The binder covers a surface of strands, loops and a short helix on a Neisseria NlpE C-terminal OB domain-containing protein, where acidic, polar and aromatic side chains lie close together. The binder is a nanobody, numbered sequentially along its chain. All structures and binding outcomes here come from computation, and none has been measured.

Target sequence: MNFKNILAACCCVWLFGCAQDMNTASSAESDTATYPKSVLGLYTYGHEVSVFEPCGQSFAWWMSGAENVMQPLIAASTAWMDKKQQPYQPVLARLVVGKPVKATEGFPADYDGAVTVEKIEALFADQQVCPANV

Starting binder sequence: QVQLVESGGGSVQPGESLRLSCQASGRLSDFIAIAWYRQAPGKQRELVARIRRDGLPRYGDSAWGRFTISRDNTRNTVYLQMTSLNVEDTAVYYCNGHAAGALVDEDTDLYWGRGTQVTVSS

Structure prediction before any mutation:
């Protein structure tokens, strides 16, 4: 009686507690989460320009997004334009961006792709260059 | 088939200026960006400046405020105007072309010139 209960408990711990069936956890987890992702880069706003350039890369994205997310970025770029009296001034930011897509029309087609910014993680409004990736 | 040919390197004294040229064998507009990189002895290659097809310039940390990148589509050439040169600017300068590829978030279809030597010494 007690002997069988002990054996049953041990067996249940062995098989039913196995995380081996959680190998499908790969499907629940991560591979689809390549985007949205956090990216450090330079944002530039101006006439016919709304561009995000990830640091350390040659590719660049046309960027759009909700007004409340875009406005601080636009303001920081525009403040540099006013200060320097030169258009198209970059500002350093860490942004969460959605999956880039190929654009086939308009100004975005001159870039590697187009993204939507989802939020600002950090805006480095006093910096205009990517840090040396030490 | 694409080739990029650098010119304008040489030896100068500190405080002097140089202009580097990068001429594309095809149309310059076939690249969505052209960049200058440099590599000093014992150092990693670093971005100096990039100019995109729409004319948008970018500068690496070492070039900020002293160098100007520009493009001339009629001459099929990208220029790097370097001013206030110092000894730390001594390097081989490479032209790099970025052509549009299928991928939107990777550096593909990169083309490199052979480089031009810049030497700053008194």
């Amino acid at each position: 009686m007690n002997f069988k209960n002990i054996l049953a408990a041990c067996c249940c711990v062995w098989l039913f507690g196995c995380a081996q069936d959680m190998n499908t956890a790969s499907s629940a987890e991560s591979d689809t989460a390549t985007y949205p992702k956090s990216v450090l880069g330079l944002y530039t706003y101006g006439h016919e320009v709304s561009v995000f350039e990830p640091c350390g890369q040659s590719f660049a994205w046309w960027m759009s997004g909700a007004e409340n997310v875009m406005q601080p970025l636009i303001a920081a770029s525009t403040a540099w334009m006013d200060k320097k009296q030169q258009p198209y001034q970059p500002v350093l930011a860490r942004l969460v961006v959605g999956k880039p897509v190929k654009a086939t029309e308009g100004f975005p087609a001159d870039y590697d792709g187009a993204v939507t910014v989802e939020k600002i993680e950090a805006l480095f409004a006093d910096q205009q260059v990517c840090p040396a990736n030490v | 088939q694409v080739q990029l040919v650098e010119s304008g390197g040489g030896s100068v004294q500190p405080g002097e200026s140089l202009r580097l040229s990068c001429q594309a064998s095809g149309r310059l507009s076939d690249f969505i960006a052209i960049a200058w990189y440099r590599q000093a002895p014992g150092k990693q290659r670093e971005l100096v400046a990039r100019i995109r097809r729409d004319g948008l310039p970018r500068y690496g940390d070492s070039a900020w405020g002293r160098f100007t990148i520009s493009r001339d589509n009629t001459r099929n050439t990208v220029y790097l105007q370097m001013t206030s040169l110092n000894v730390e600017d001594t390097a081989v300068y490479y032209c790099n072309g970025h052509a549009a590829g299928a991928l939107v978030d990777e550096d593909t279809d990169l083309y490199w010139g052979r480089g031009t030597q810049v030497t700053v010494s008194s």

Each mutant is compared with the parent sequence, the best design so far.

## Position 59

Does changing Tyr59 to Gln in CDR2 damage predicted binding? It does, severely. Tyr59 only grazes the target's Val129, yet the mutant cannot be placed reliably. So slight a contact does not explain the loss; the ring may support the binder's own structure.

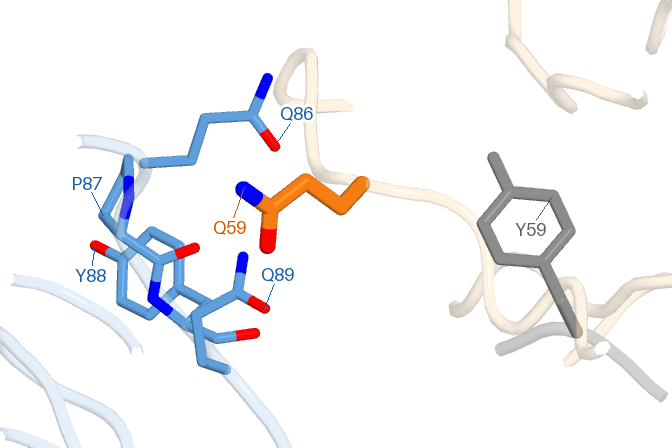
Tyr59 to Gln is overlaid on the parent's pose near target Gln86 to Gln89, with the old side chain gray, the new one orange and target residues blue. Only one of the repeated predictions is pictured each time, with dashes for its possible hydrogen bonds; the text goes by what most predictions agree on, which may be fewer bonds.

## Position 107

Could Asp107 to Leu in CDR3 cost the binder some grip? Yes, the predicted grip loosens greatly. Asp107 lies against target Gln57 and Ser58 and hydrogen-bonds to the backbone of Ser58 and Phe59. Leucine's side chain cannot make such bonds, which may be why no dependable pose emerges.

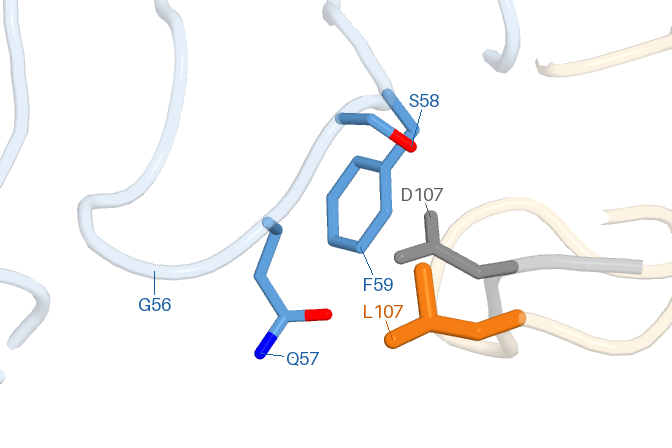
Asp107 to Leu is shown beside target Gly56 to Phe59.

## Positions 104 and 107

Do Val104 to Trp and Asp107 to Tyr, both in CDR3, make a stronger binder, a weaker one, or no change? A much weaker one is predicted. Val104 nestles among target Pro100, Lys102, Asp112 and Gly113, its backbone bonded to Trp61. With large rings here and at 107, the placement becomes uncertain. Either could crowd the interface.

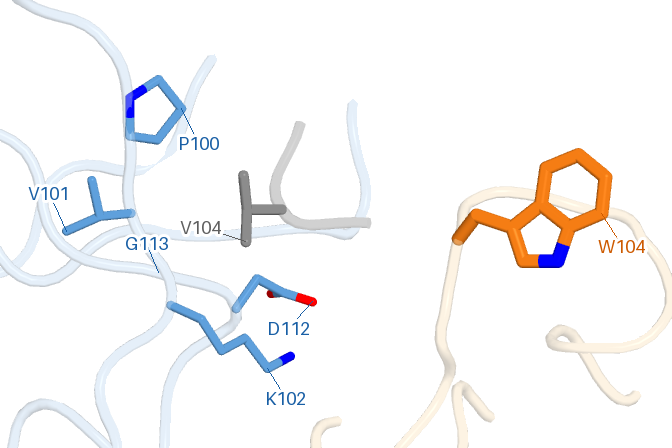
Val104 to Trp is overlaid on the parent's pose near target Pro100, Lys102 and Asp112.

## Positions 54 and 107

Would one expect Asp54 to Gly in CDR2, with Asp107 to Asn, to bind less well than the parent sequence? No, better binding is predicted. Gly54 gives up aspartate's hydrogen bond to target Tyr111 and only brushes Asp110 and Tyr111. Asn107 keeps the bond to Ser58's backbone, loses that to Phe59 and gains one to Gln57. Shedding negative charge may suit this acidic surface, though neither replacement is tested alone. Both carry forward.

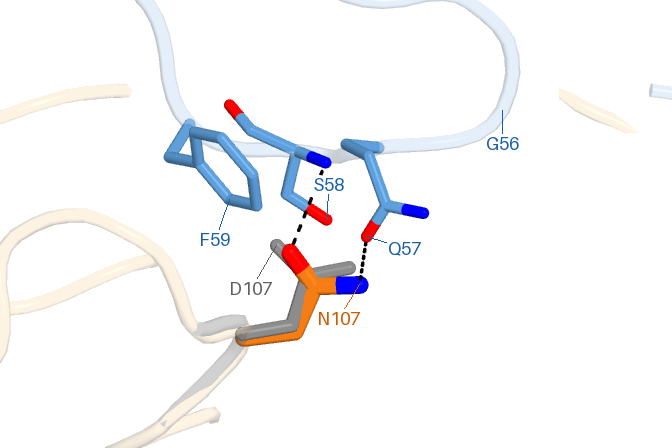
Asp107 to Asn is shown beside target Gly56 to Phe59.

## Position 102

Is complex formation favoured or disfavoured by Ala102 to Glu in CDR3? Favoured, in the model. Alanine has no lasting contact, while glutamate just reaches the target's Lys102. The binder's Arg53 also gains a hydrogen bond to the backbone of target Asp110. Attraction to the lysine may help, but the contact is too faint to be sure. Glu102 is kept.

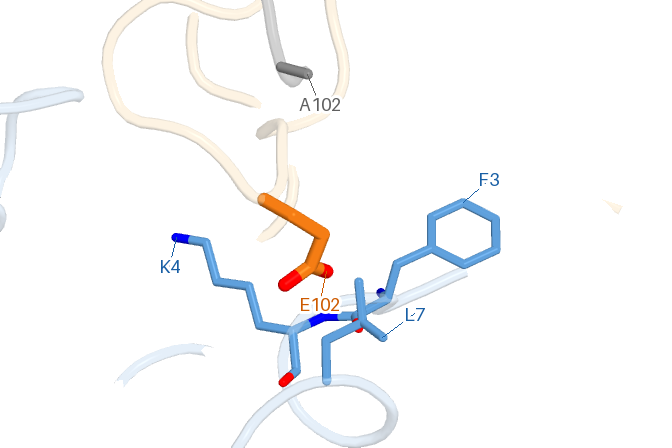
Ala102 to Glu is shown with target Phe3, Lys4 and Leu7, the old binder overlaid on the new pose.

## Position 57

Does Pro57 to Gly in CDR2 harm predicted binding? It does. Proline rests against target Tyr88, and glycine loses that contact. The added flexibility may also unsettle the loop. The parent sequence stands.

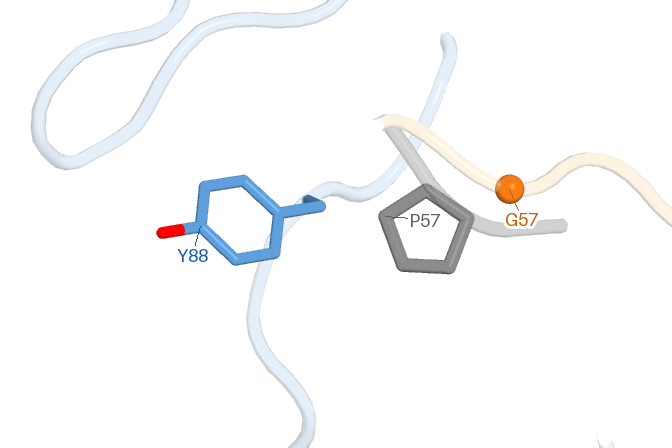
Pro57 to Gly is shown with target Tyr88.

## Position 108

Could Thr108 to His in CDR3 loosen the binder's hold? No, the predicted hold stays about the same. The backbone hydrogen bond from Thr108 to target Ser58 disappears and histidine finds no steady partner, so that bond seems dispensable. Thr108 stays.

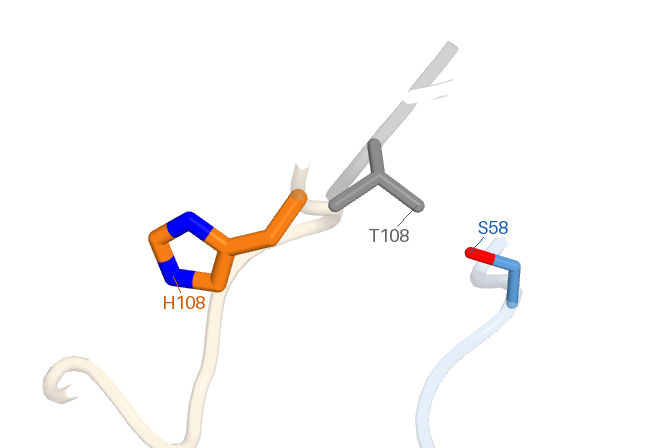
Thr108 to His is shown with target Ser58.

## Positions 53 and 54

Where do Arg53 to Lys and Gly54 to Ala in CDR2 belong: stronger, weaker or unchanged? Far weaker, by prediction. Lys53 loses arginine's hydrogen bond to the backbone of target Asp110. In this parent's model, Gly54 bonds through its backbone to Asp110 and Tyr111, whereas alanine merely skims Tyr111. Either replacement could be responsible.

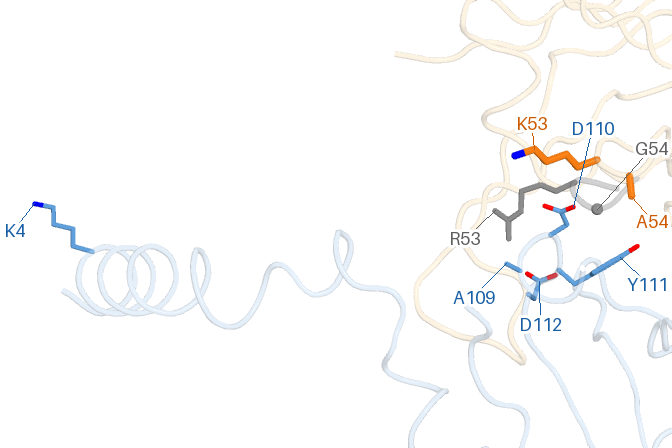
Arg53 to Lys and Gly54 to Ala are shown with target Lys4 and Ala109 to Asp112.

## Position 58

Should Arg58 to Lys in CDR2 be expected to bind less well? Yes, far weaker binding is predicted. Arginine forms a salt bridge with target Glu53, hydrogen-bonds to Thr44 and the Tyr88 backbone, and lies against Pro90. Lysine hardly reaches Glu53 or Tyr88. Charge alone seems insufficient without arginine's broad, flat hydrogen-bonding group.

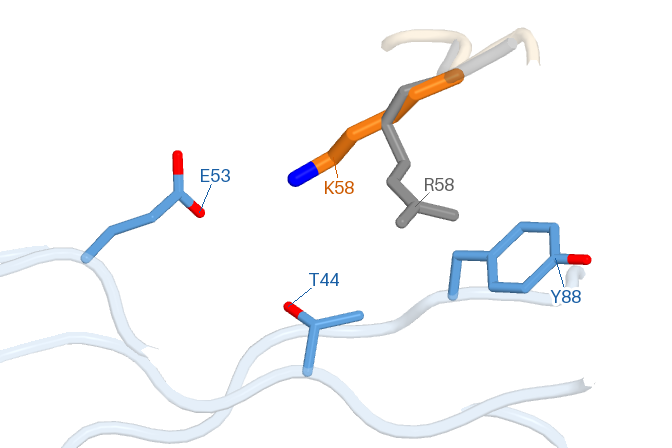
Arg58 to Lys is shown with target Thr44, Glu53 and Tyr88, the old binder overlaid on the new pose.

## Position 52

Does Arg52 to Trp in CDR2 favour or disfavour the complex? It is predicted to favour it. Arginine's salt bridge to target Glu53 and hydrogen bond to Ser58's backbone give way to a ring lying against Phe59, Ala60 and Tyr111. Covering this largely nonpolar patch apparently outweighs the lost bonds. Trp52 joins the parent sequence.

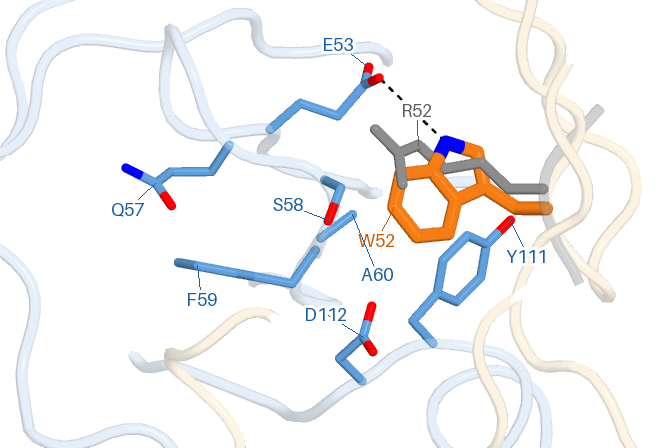
Arg52 to Trp is shown among target Glu53, Phe59, Ala60 and Tyr111.

## Position 58 again

Is predicted binding damaged by Arg58 to Phe? It is. Phenylalanine retains contact with target Leu42 but loses Thr44, Glu53 and Pro90. Like lysine, it fails to reproduce arginine's polar network, and Arg58 remains.

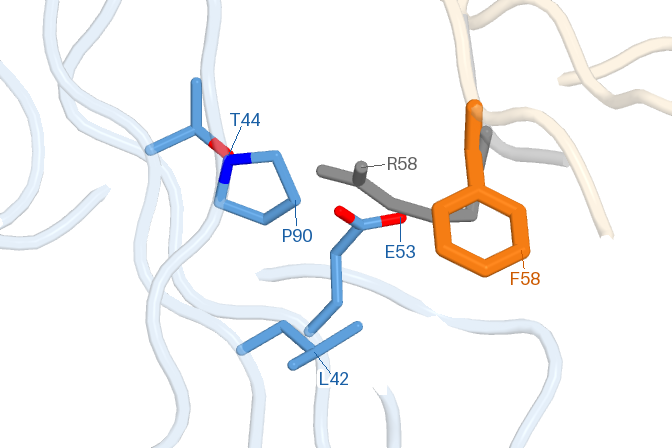
Arg58 to Phe is shown with target Leu42, Thr44, Glu53 and Pro90.

## Positions 101 and 104

Might Gly101 to Arg and Val104 to Pro in CDR3 weaken the grip? No, the modelled grip tightens. Arg101 preserves the backbone bond to target Lys102, adding a salt bridge to Asp112 and a hydrogen bond to Ser58. Pro104 keeps the backbone bond to Trp61 and sits against Pro100, Val101 and Lys102, leaving Asp112 and Gly113. Charge pairing and a stiffer loop could each contribute. Both replacements are adopted.

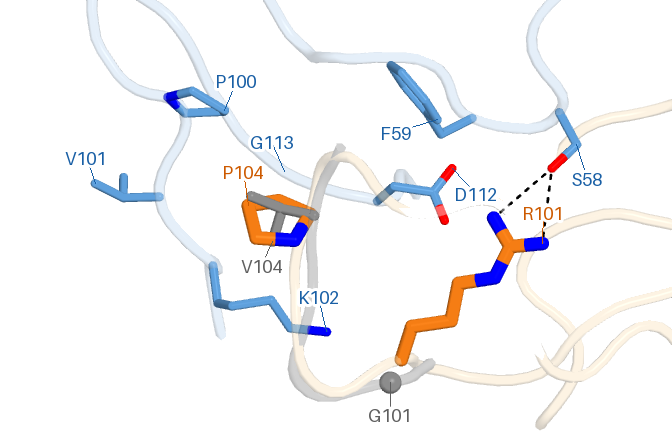
Gly101 to Arg and Val104 to Pro are shown with target Ser58, Pro100 to Lys102 and Asp112.

## Positions 103 and 107

Stronger, weaker or unchanged: what follows from Leu103 to Tyr and Asn107 to Tyr in CDR3? A weaker binder is predicted. Tyr103 loses leucine's faint touch on target Lys102. Tyr107 leans on Ser58 but forfeits asparagine's hydrogen bonds to Gln57 and Ser58. That fits a preference for a small polar residue at 107, although Tyr103 may share the blame.

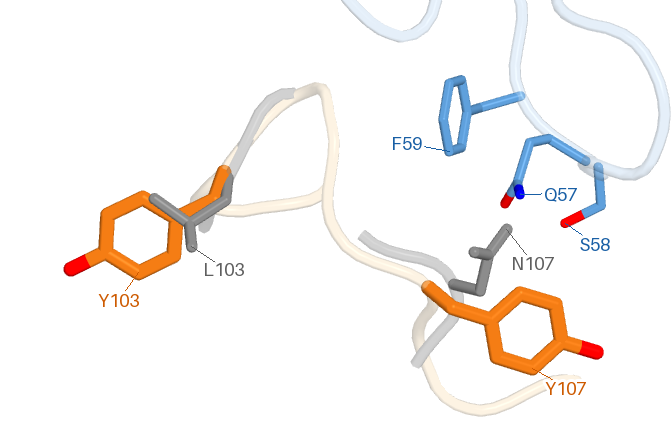
Leu103 to Tyr and Asn107 to Tyr are shown with target Gln57, Ser58 and Phe59.

## Position 104

Would one anticipate poorer binding from Pro104 to Phe? Yes, the prediction is much poorer. Phenylalanine still meets target Pro100 and Val101, but the Lys102 contact and the backbone bond to Trp61 vanish. The ring is probably too bulky to let the loop seat closely.

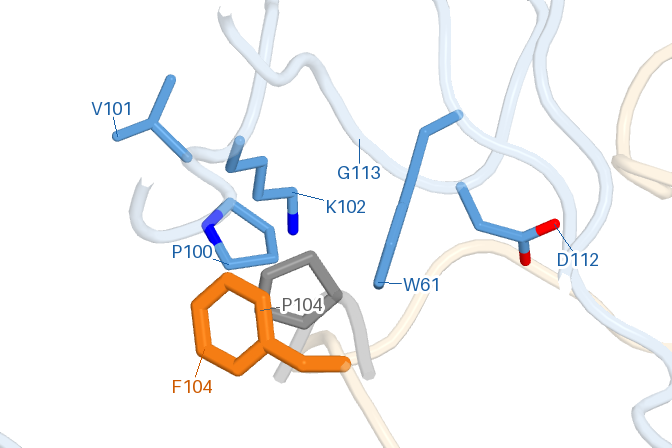
Pro104 to Phe is shown with target Trp61, Pro100 to Lys102 and Asp112.

## Positions 54 and 104

Is the complex favoured or disfavoured by Gly54 to Asp with Pro104 to Ser? Strongly disfavoured, the model says. Asp54 regains its hydrogen bond to target Tyr111 but brings negative charge close to Asp110. Ser104 holds none of proline's contacts, and the binder shifts. Repulsion and lost packing are both plausible causes.

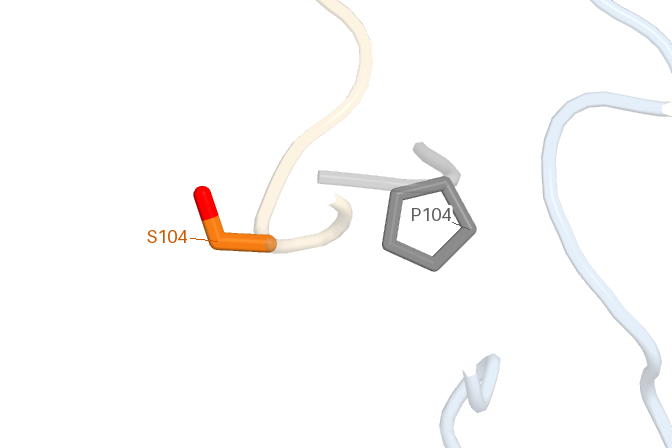
Pro104 to Ser is shown with the old binder overlaid on the new pose and no target residue near enough to draw.

## Positions 102 and 103

Do Glu102 to Ile and Leu103 to Met impair predicted binding? They do. Both original residues only brush the target's Lys102. In a shifted pose, Ile102 takes up contacts like those of the parent's Pro104, with target Trp61 and Pro100 to Lys102, while Met103 meets Pro100. These gains may not repay losses elsewhere, including the binder's His98 packing against target Asp112.

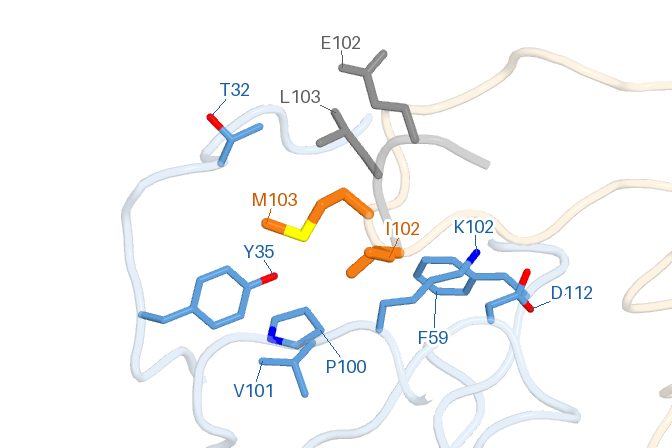
Glu102 to Ile and Leu103 to Met are shown near target Tyr35, Phe59 and Pro100 to Lys102, the old binder overlaid on the new pose.

## Position 105

Could Asp105 to Leu in CDR3 cost some grip? Yes, the computed grip loosens. Aspartate hydrogen-bonds to target Tyr35 and rests against Phe59 and Pro100, whereas leucine only grazes Phe59 and Trp61. Despite the nonpolar neighbours, a hydrogen-bond acceptor seems useful here.

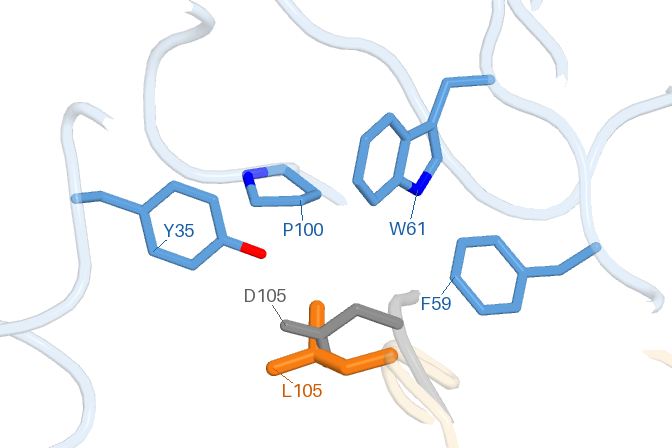
Asp105 to Leu is shown with target Tyr35, Phe59, Trp61 and Pro100.

## What the target wants

The best design carries Arg52 to Trp, Asp54 to Gly, Gly101 to Arg, Ala102 to Glu, Val104 to Pro and Asp107 to Asn. It is predicted to bind far better than the start, with a confidently modelled interface.

Final binder sequence: QVQLVESGGGSVQPGESLRLSCQASGRLSDFIAIAWYRQAPGKQRELVARIWRGGLPRYGDSAWGRFTISRDNTRNTVYLQMTSLNVEDTAVYYCNGHAARELPDENTDLYWGRGTQVTVSS

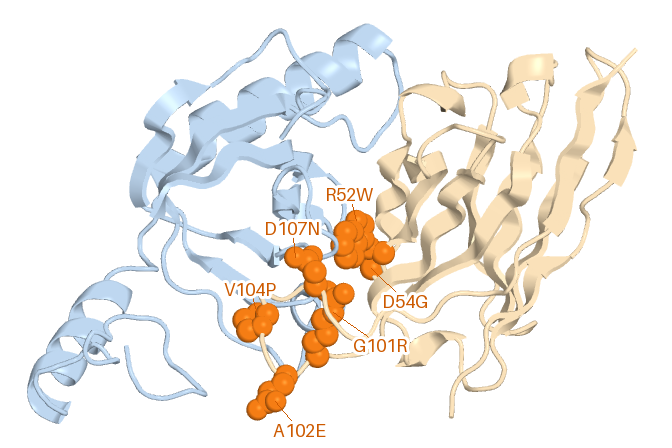
The final complex shows the target in pale blue, the binder in pale orange and side chains that differ from the start as orange spheres.

The predictions favour an interface carried by CDR2 and CDR3. In CDR2, Arg58 ties together target Thr44 and Glu53, Trp52 covers Phe59, Ala60 and Tyr111, and Arg53 with Gly54 suits the region around Asp110. The binder's Pro57 and Tyr59 are best retained.

In CDR3, they favour Arg101 facing target Asp112, glutamate at 102, and a compact nonpolar residue at 104 against target Pro100 to Lys102. Small hydrogen-bonding side chains belong at 105, facing target Tyr35, and at 107, facing Gln57 and Ser58.

They argue against lysine or phenylalanine at 58, bulky rings at 104, and leucine at 105 or 107. On evidence from paired replacements only, they also discourage tyrosine at 107 and negative charge at 54.